The starting design was a 72-residue minibinder that laid the face of a four-stranded sheet against helices, loops and a strand of its target, the fructose-specific EIIABC component of the PTS system from Candidatus Hydrogenedentes. All structures and outcomes reported here were computed with a structural model and, although plausible, have not been checked by experiment.

Target sequence, possibly a single domain of the protein: MITRLEFIEASQIRIIPAGATKHEALEILVEALCQNPAIQNKEVFTRAVHEREAIQTTGLGNGVAVPHVRIDEVSAPTVALGIAPDGLDFQALDNRPVYIIVLFATPQDSGKTYLSLLAKVMVTLREEETFAALAACRTVEEVTSLLGIS

Starting binder sequence: HNEKSDAQVFRLGENYLASVEVEGYGAGQLIYNKKTGRFFLEYYPDDEFDEKKYERVYEIAKREILEFVRRQ

In silico complex, binder last:
Amino acid sequence: MITRLEFIEASQIRIIPAGATKHEALEILVEALCQNPAIQNKEVFTRAVHEREAIQTTGLGNGVAVPHVRIDEVSAPTVALGIAPDGLDFQALDNRPVYIIVLFATPQDSGKTYLSLLAKVMVTLREEETFAALAACRTVEEVTSLLGIS
Amino acid sequence: HNEKSDAQVFRLGENYLASVEVEGYGAGQLIYNKKTGRFFLEYYPDDEFDEKKYERVYEIAKREILEFVRRQ
């Protein structure tokens, strides 16, 4: 069992404020990812994230959303993690709040890399104790301590 | 002969997510909403898009999800 998501940089972790909309939460995570030089065009990346999410919500259920894009303007895989401890209306398929949002950015030709990262996230989050502890975090330091991120 | 495939299925309440890789055909993410009966596939080709490879990955992913659901 993977108890860590070491591939997520601490600088790309955010606590989503209470009352944030789905759009605002996505913008927070997009801004976090855009600090990574792998995101080569912020405007293109931002539009792609919202366009993909508009096709089909990535709020799949059980408090998890996995927004993602696969575009040429991303030069290397990178991931942002958002925690919404007060819950967020992400328009999830199960009609329940989302507490953990993982935004994946990958190059156009790296779909298998995306799936590998997604699987690692899903394995970690399906553990009830891990999910509950992570969803309750209210600071980035709590998240990094829980996941073993420097 | 038979395609070599690797699949993982995750249950998220009444929704299911399959991640599938099929050697020679590509990879995909399939979401199944058990409540509505709907499937949504994102297909990741190895090369240029090929409709038959797309359909095969889709069929394998559906089989993996439905088999997983049956075992629940």

Binder residues Phe10, Leu12, Leu17 and Ile31 covered a largely nonpolar target surface that included Leu60, Leu118, Ala119, Met122 and Val123. Binder Phe40 rested on target Ile55 and Gln56, and binder Tyr44 lay among target Arg70, Gly111, Tyr114 and Leu115. Two salt bridges joined binder Glu42 and Asp46 to target Arg52 and Lys112, respectively. This design served as the first lead, and each variant was built from, and compared with, the lead at that point.

## Variant 1: Phe10Glu

Phe10Glu, in the binder's first strand, was predicted to destabilize the complex severely. The phenyl ring had covered target Ala119, Met122 and Val123, whereas the glutamate formed a salt bridge with target Arg126. Binder Leu17, Glu21 and Gln29 also lost packing contacts. An ion pair was apparently poor compensation for uncovering a hydrophobic helical surface.

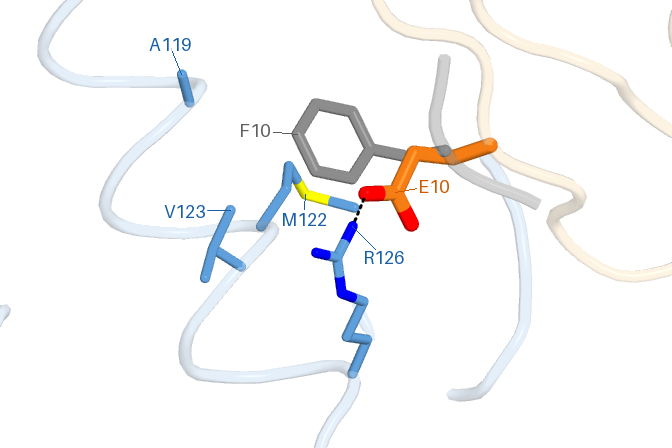
Phe10Glu with target Ala119, Met122, Val123 and Arg126, showing the old side chain in gray, the new one in orange and target residues in blue. Only one of the repeated predictions is pictured each time, with dashes for its possible hydrogen bonds; a bond that most other predictions lack is treated as absent in the text.

## Variant 2: Phe10Ile and Ser19Trp

When Phe10Ile was combined with Ser19Trp in the second strand, predicted affinity decreased sharply. Ile10 reached target Met122 and Arg126 but not Ala119 or Val123. Trp19 spread over target Leu115, Leu118, Ala119 and Met122, where serine had only grazed Leu115, while binder Leu17 and Gln29 lost some packing. Removing the phenyl ring may have outweighed the new contacts, although the bulky tryptophan could also have contributed to the decline.

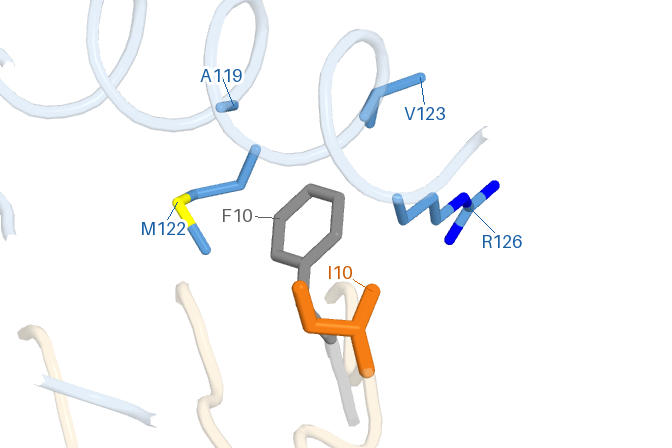
Phe10Ile with target Ala119, Met122, Val123 and Arg126.

## Variant 3: Leu12Ile

The first-strand replacement Leu12Ile left predicted affinity essentially unchanged and was not retained. Isoleucine preserved the contacts with target Leu60, Gly61 and Met122 and added one with Asn62. The site seemed to accept either branching pattern in a nonpolar side chain of this size.

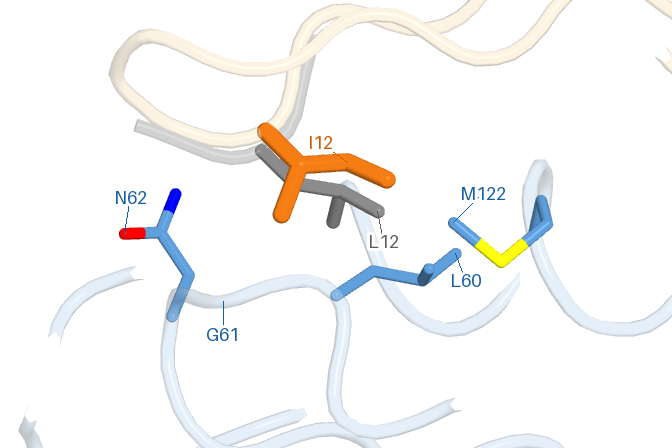
Leu12Ile with target Leu60, Gly61, Asn62 and Met122.

## Variant 4: Ile65Thr

Ile65Thr, in the binder's helix, was expected to help, and this variant became the current lead. Neither isoleucine nor threonine made a persistent contact with the target, so the interface contacts did not explain the gain.

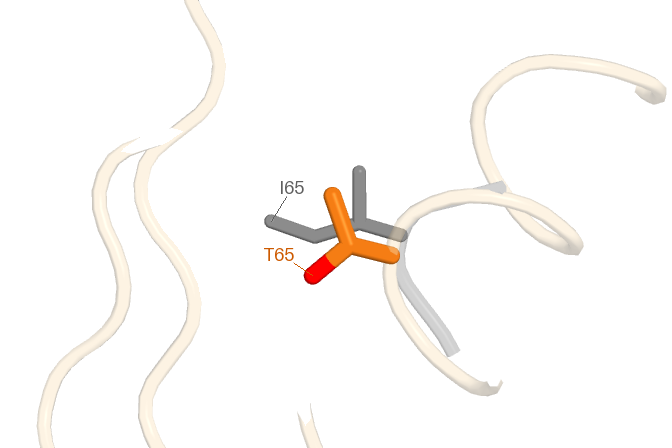
Ile65Thr, with no target residue near enough to be drawn.

## Variant 5: Phe10Val

Phe10Val caused a large decrease in predicted affinity. In the current lead, the ring lay against target Ala119, Met122, Val123 and Arg126. Valine merely brushed Arg126, and binder Leu17 lost its contact with target Met122. Nonpolar character alone thus appeared insufficient, probably because the short, branched side chain could not span the patch.

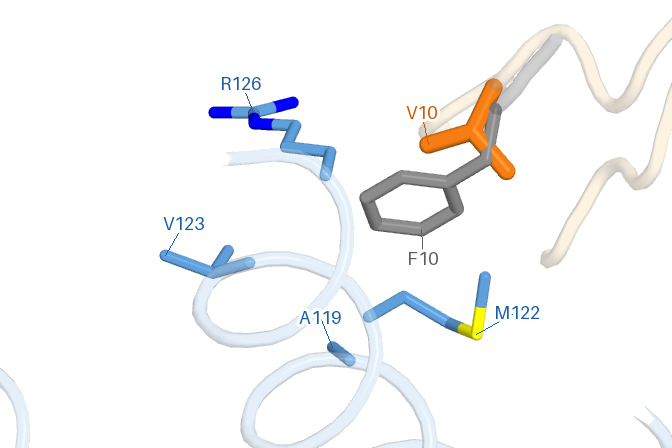
Phe10Val with target Ala119, Met122, Val123 and Arg126.

## Variant 6: Phe10Trp and Leu17Lys

Together, Phe10Trp and the second-strand replacement Leu17Lys were expected to hurt considerably. Of the phenylalanine's target partners, tryptophan kept only Met122. Lys17 still met target Leu60 and Leu118 but lost Met122, while binder Gln29 gained a hydrogen bond to target His68. A poorly fitting larger ring, a charge placed among nonpolar residues, or both could have been responsible.

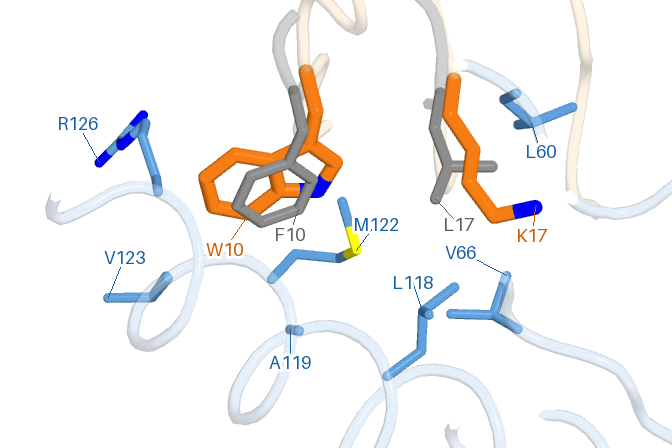
Phe10Trp and Leu17Lys with target Leu60, Val66, Leu118, Ala119, Met122, Val123 and Arg126.

## Variant 7: Phe10Met and Phe40Trp

Pairing Phe10Met with Phe40Trp in the fourth strand was predicted to destabilize the complex greatly. Met10 retained only target Met122, and Trp40 kept target Gln56 but lost Ile55. Target Lys112 also lost its packing with binder Ala27 and its salt bridge with binder Asp46. The two effects could not be separated, but the result was consistent with a preference for the particular shape of phenylalanine at position 10.

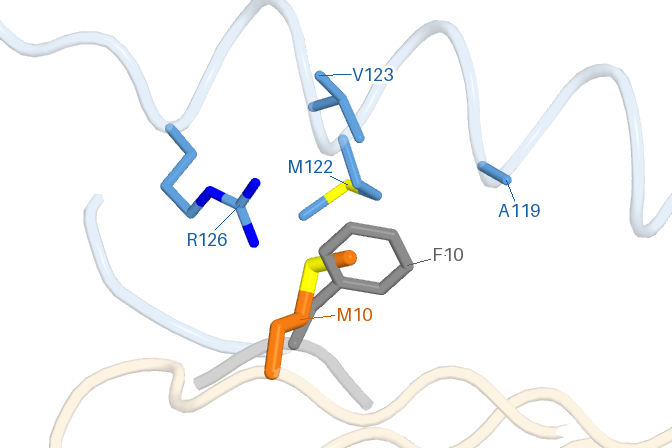
Phe10Met with target Ala119, Met122, Val123 and Arg126.

## Variant 8: Ser19Ile

With Ser19Ile, predicted affinity increased, and the replacement joined Ile65Thr in the current lead. Serine had scarcely reached target Leu115, whereas isoleucine settled against Leu115, Leu118 and Ala119. Binder Phe10 gave up its own contact with target Ala119. The gain probably came from exchanging a small polar group for a hydrocarbon side chain that covered more of the nonpolar helix face.

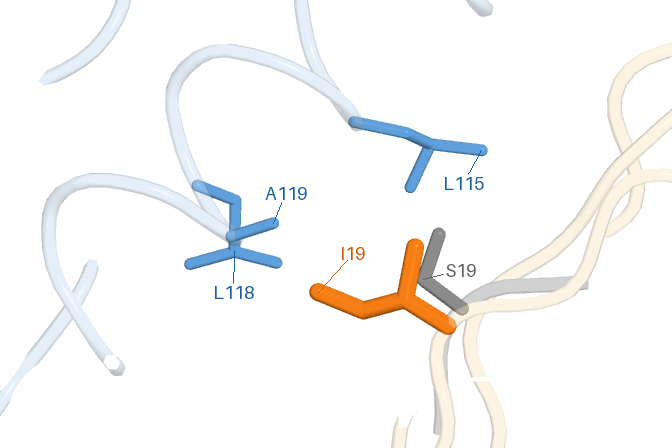
Ser19Ile with target Leu115, Leu118 and Ala119.

## Variant 9: Glu42Asn

Glu42Asn, in the fourth strand, was predicted to be strongly destabilizing to the complex. Glutamate had formed a salt bridge with target Arg52 and had both hydrogen-bonded to and rested against target His68. The shorter, neutral asparagine kept only a glancing contact with Arg52. Packing of binder Gln29 on target Tyr114 and of binder Phe40 on target Ile55 also disappeared. This polar site seemed to require the charge of glutamate, its reach, or both.

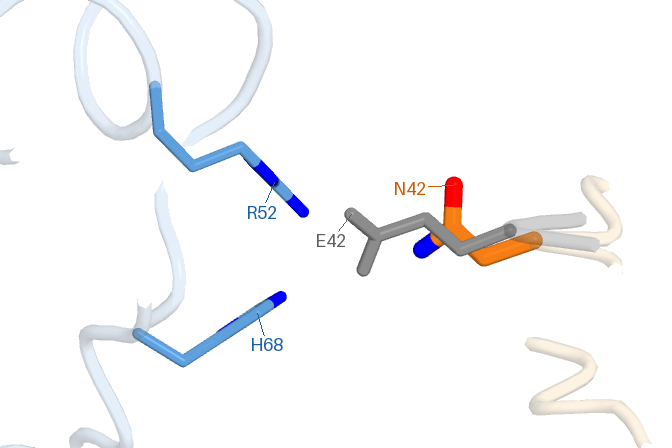
Glu42Asn with target Arg52 and His68.

## Variant 10: Gln29Ala

Gln29Ala, in the third strand, was expected neither to help nor to hurt, and the current lead was kept. Glutamine had lain against target Tyr114 and hydrogen-bonded to it, while alanine only skimmed target Leu115. The hydrogen bond may have offered little net benefit, as is common when both partners can bond to water instead.

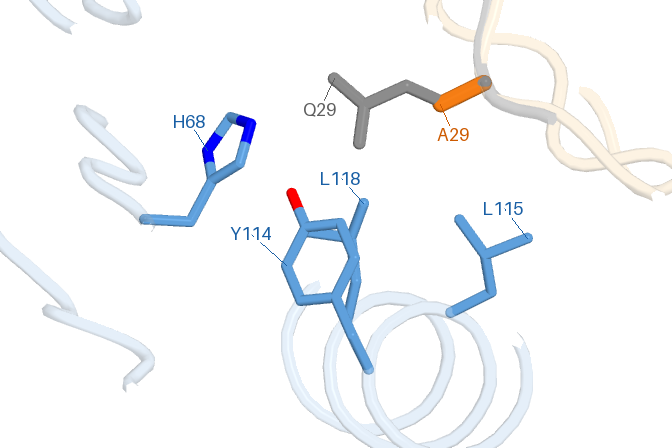
Gln29Ala with target His68, Tyr114, Leu115 and Leu118.

## Variant 11: Gln8Leu

After Gln8Leu in the first strand, predicted affinity stayed about the same, and glutamine was retained. Both side chains made only marginal contact with target Ala119 and Val123. The position probably lay too far toward the rim of the patch for added hydrophobicity to matter.

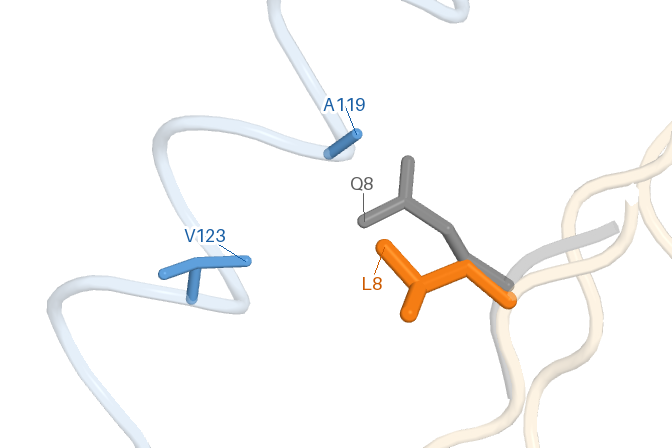
Gln8Leu with target Ala119 and Val123.

## Variant 12: Leu12Phe and Tyr44Phe

Leu12Phe and the fourth-strand replacement Tyr44Phe together had no appreciable effect on the predicted stability of the complex, and neither was adopted. Phe12 kept target Leu60, Gly61 and Met122 and also reached Asn62, much as isoleucine had. Phe44 preserved the tyrosine's contacts with target Arg70, Gly111, Tyr114 and Leu115. Both sites appeared to tolerate changes that maintained their packing.

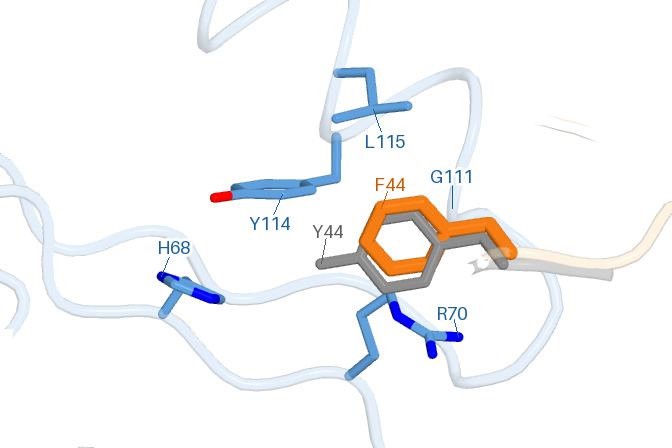
Tyr44Phe with target His68, Arg70, Gly111, Tyr114 and Leu115.

## Variant 13: Asn15Ile and Val57Phe

Asn15Ile in the second strand and Val57Phe in the helix were jointly predicted to stabilize the complex, and both entered the current lead. Asn15 had hydrogen-bonded to the backbone of target Leu60 and touched Leu93. Isoleucine gave up that bond and nestled against both leucines, while binder Leu12 gained contact with target Asn62. Position 57 had no lasting target contact before or after. Better nonpolar packing at position 15 was a plausible cause, but neither replacement was examined alone.

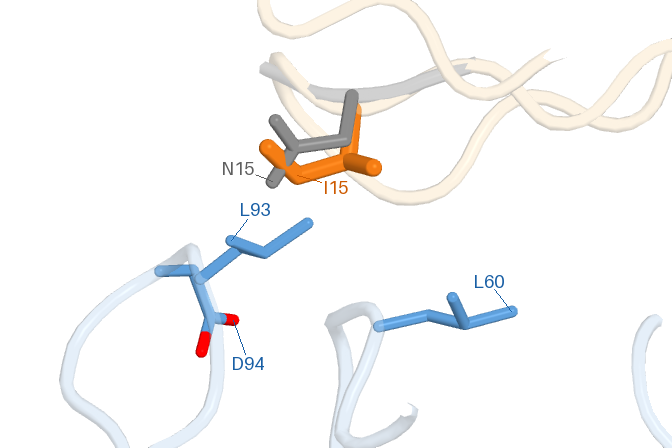
Asn15Ile with target Leu60, Leu93 and Asp94.

## Variant 14: Tyr44Phe

Made on its own, Tyr44Phe left predicted affinity at about the level of the current lead and was not carried forward. The ring again sat among target Arg70, Gly111, Tyr114 and Leu115, suggesting that the tyrosine hydroxyl added little to the aromatic packing.

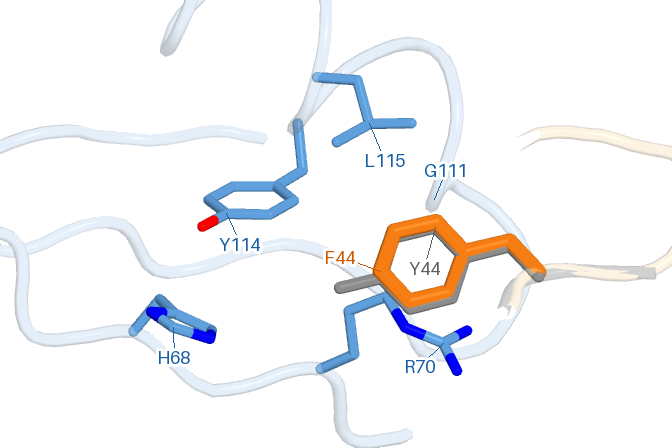
Tyr44Phe with target His68, Arg70, Gly111, Tyr114 and Leu115.

## Variant 15: Ile31Thr

Ile31Thr, in the third strand, was predicted to be roughly neutral, so isoleucine stayed. It had rested against target Leu60, whereas the smaller, more polar threonine made only light contact with Leu60 and Leu93. Binder residues 12, 15 and 17 also covered target Leu60, which may have made this contact dispensable.

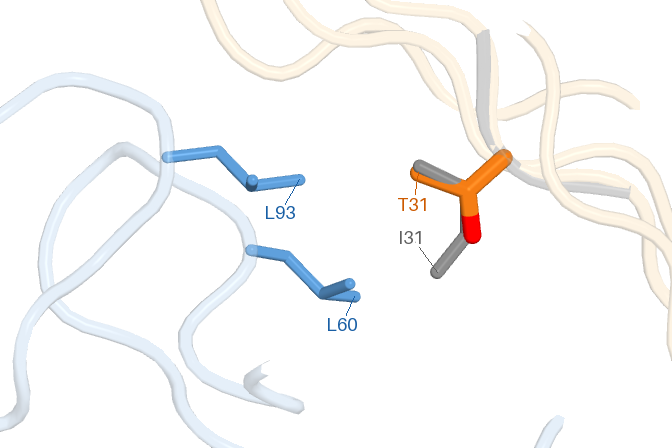
Ile31Thr with target Leu60 and Leu93.

## Variant 16: Ile19Phe and Gly26Asn

The combination of Ile19Phe and third-strand Gly26Asn was expected to hurt and was set aside. Phe19 met the same target residues as isoleucine: Leu115, Leu118 and Ala119. Asn26 hydrogen-bonded to target Lys112, which glycine had hardly touched, but the salt bridge from binder Asp46 to that lysine was lost. Binder Phe40 gained contact with target Arg52. The decline could have reflected the exchange of partners at the lysine or a poorer fit of the ring at position 19.

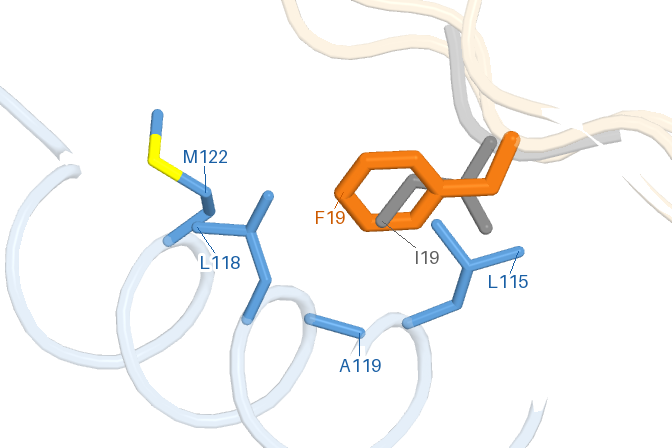
Ile19Phe with target Leu115, Leu118, Ala119 and Met122.

## Variant 17: Gly13Glu

Gly13Glu, in the loop between the first two strands, made little difference to predicted affinity and was not kept. Glycine had lain at the fringe of target Asn62. Glu13 formed a backbone hydrogen bond with that residue and touched target Asp94, and binder Glu14 gained contacts with target Leu93 and Asp94. However, binder Leu17 lost target Leu60 and Leu118, and binder Ile31 also lost Leu60. Gains at the loop may have been offset by losses on the sheet.

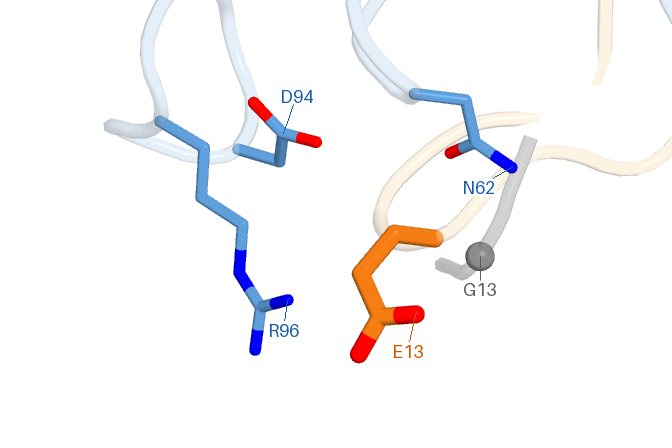
Gly13Glu with target Asn62, Asp94 and Arg96.

## Final design and target preferences

The best design overall was variant 13, which carried Asn15Ile, Ser19Ile, Val57Phe and Ile65Thr. Its predicted affinity was much higher than that of the starting design, and its interface was modelled with confidence.

Final binder sequence: HNEKSDAQVFRLGEIYLAIVEVEGYGAGQLIYNKKTGRFFLEYYPDDEFDEKKYERFYEIAKRETLEFVRRQ

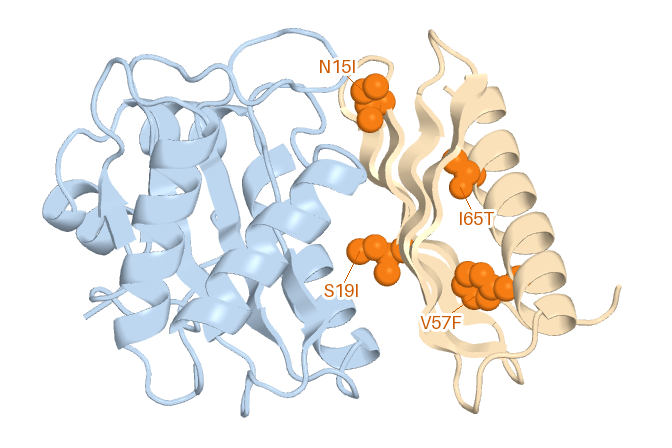
The final complex, with the target in pale blue, the binder in pale orange and side chains that differ from the starting design as orange spheres.

The predictions favored a nonpolar sheet face with phenylalanine at binder position 10, against target Met122, Val123 and Arg126. Every variant that replaced it fared far worse, although only glutamate and valine were examined alone. Isoleucine was favored over serine at position 19, against target Leu115, Leu118 and Ala119. Binder Leu12, Ile15 and Leu17 extended the hydrophobic cover around target Leu60, with support for Ile15 coming only from a paired replacement.

Beside this patch, the predictions favored glutamate at binder position 42, engaging target Arg52 and His68, and accepted either tyrosine or phenylalanine at position 44. Binder positions 8, 12, 13, 29 and 31 tolerated the replacements tried, while Thr65 was favored for reasons the contacts did not reveal. The clearest changes to avoid were replacing Phe10 and making Glu42 shorter and neutral. Paired replacements argued more tentatively against a charge at position 17, larger rings at positions 19 and 40, and disrupting the salt bridge between binder Asp46 and target Lys112.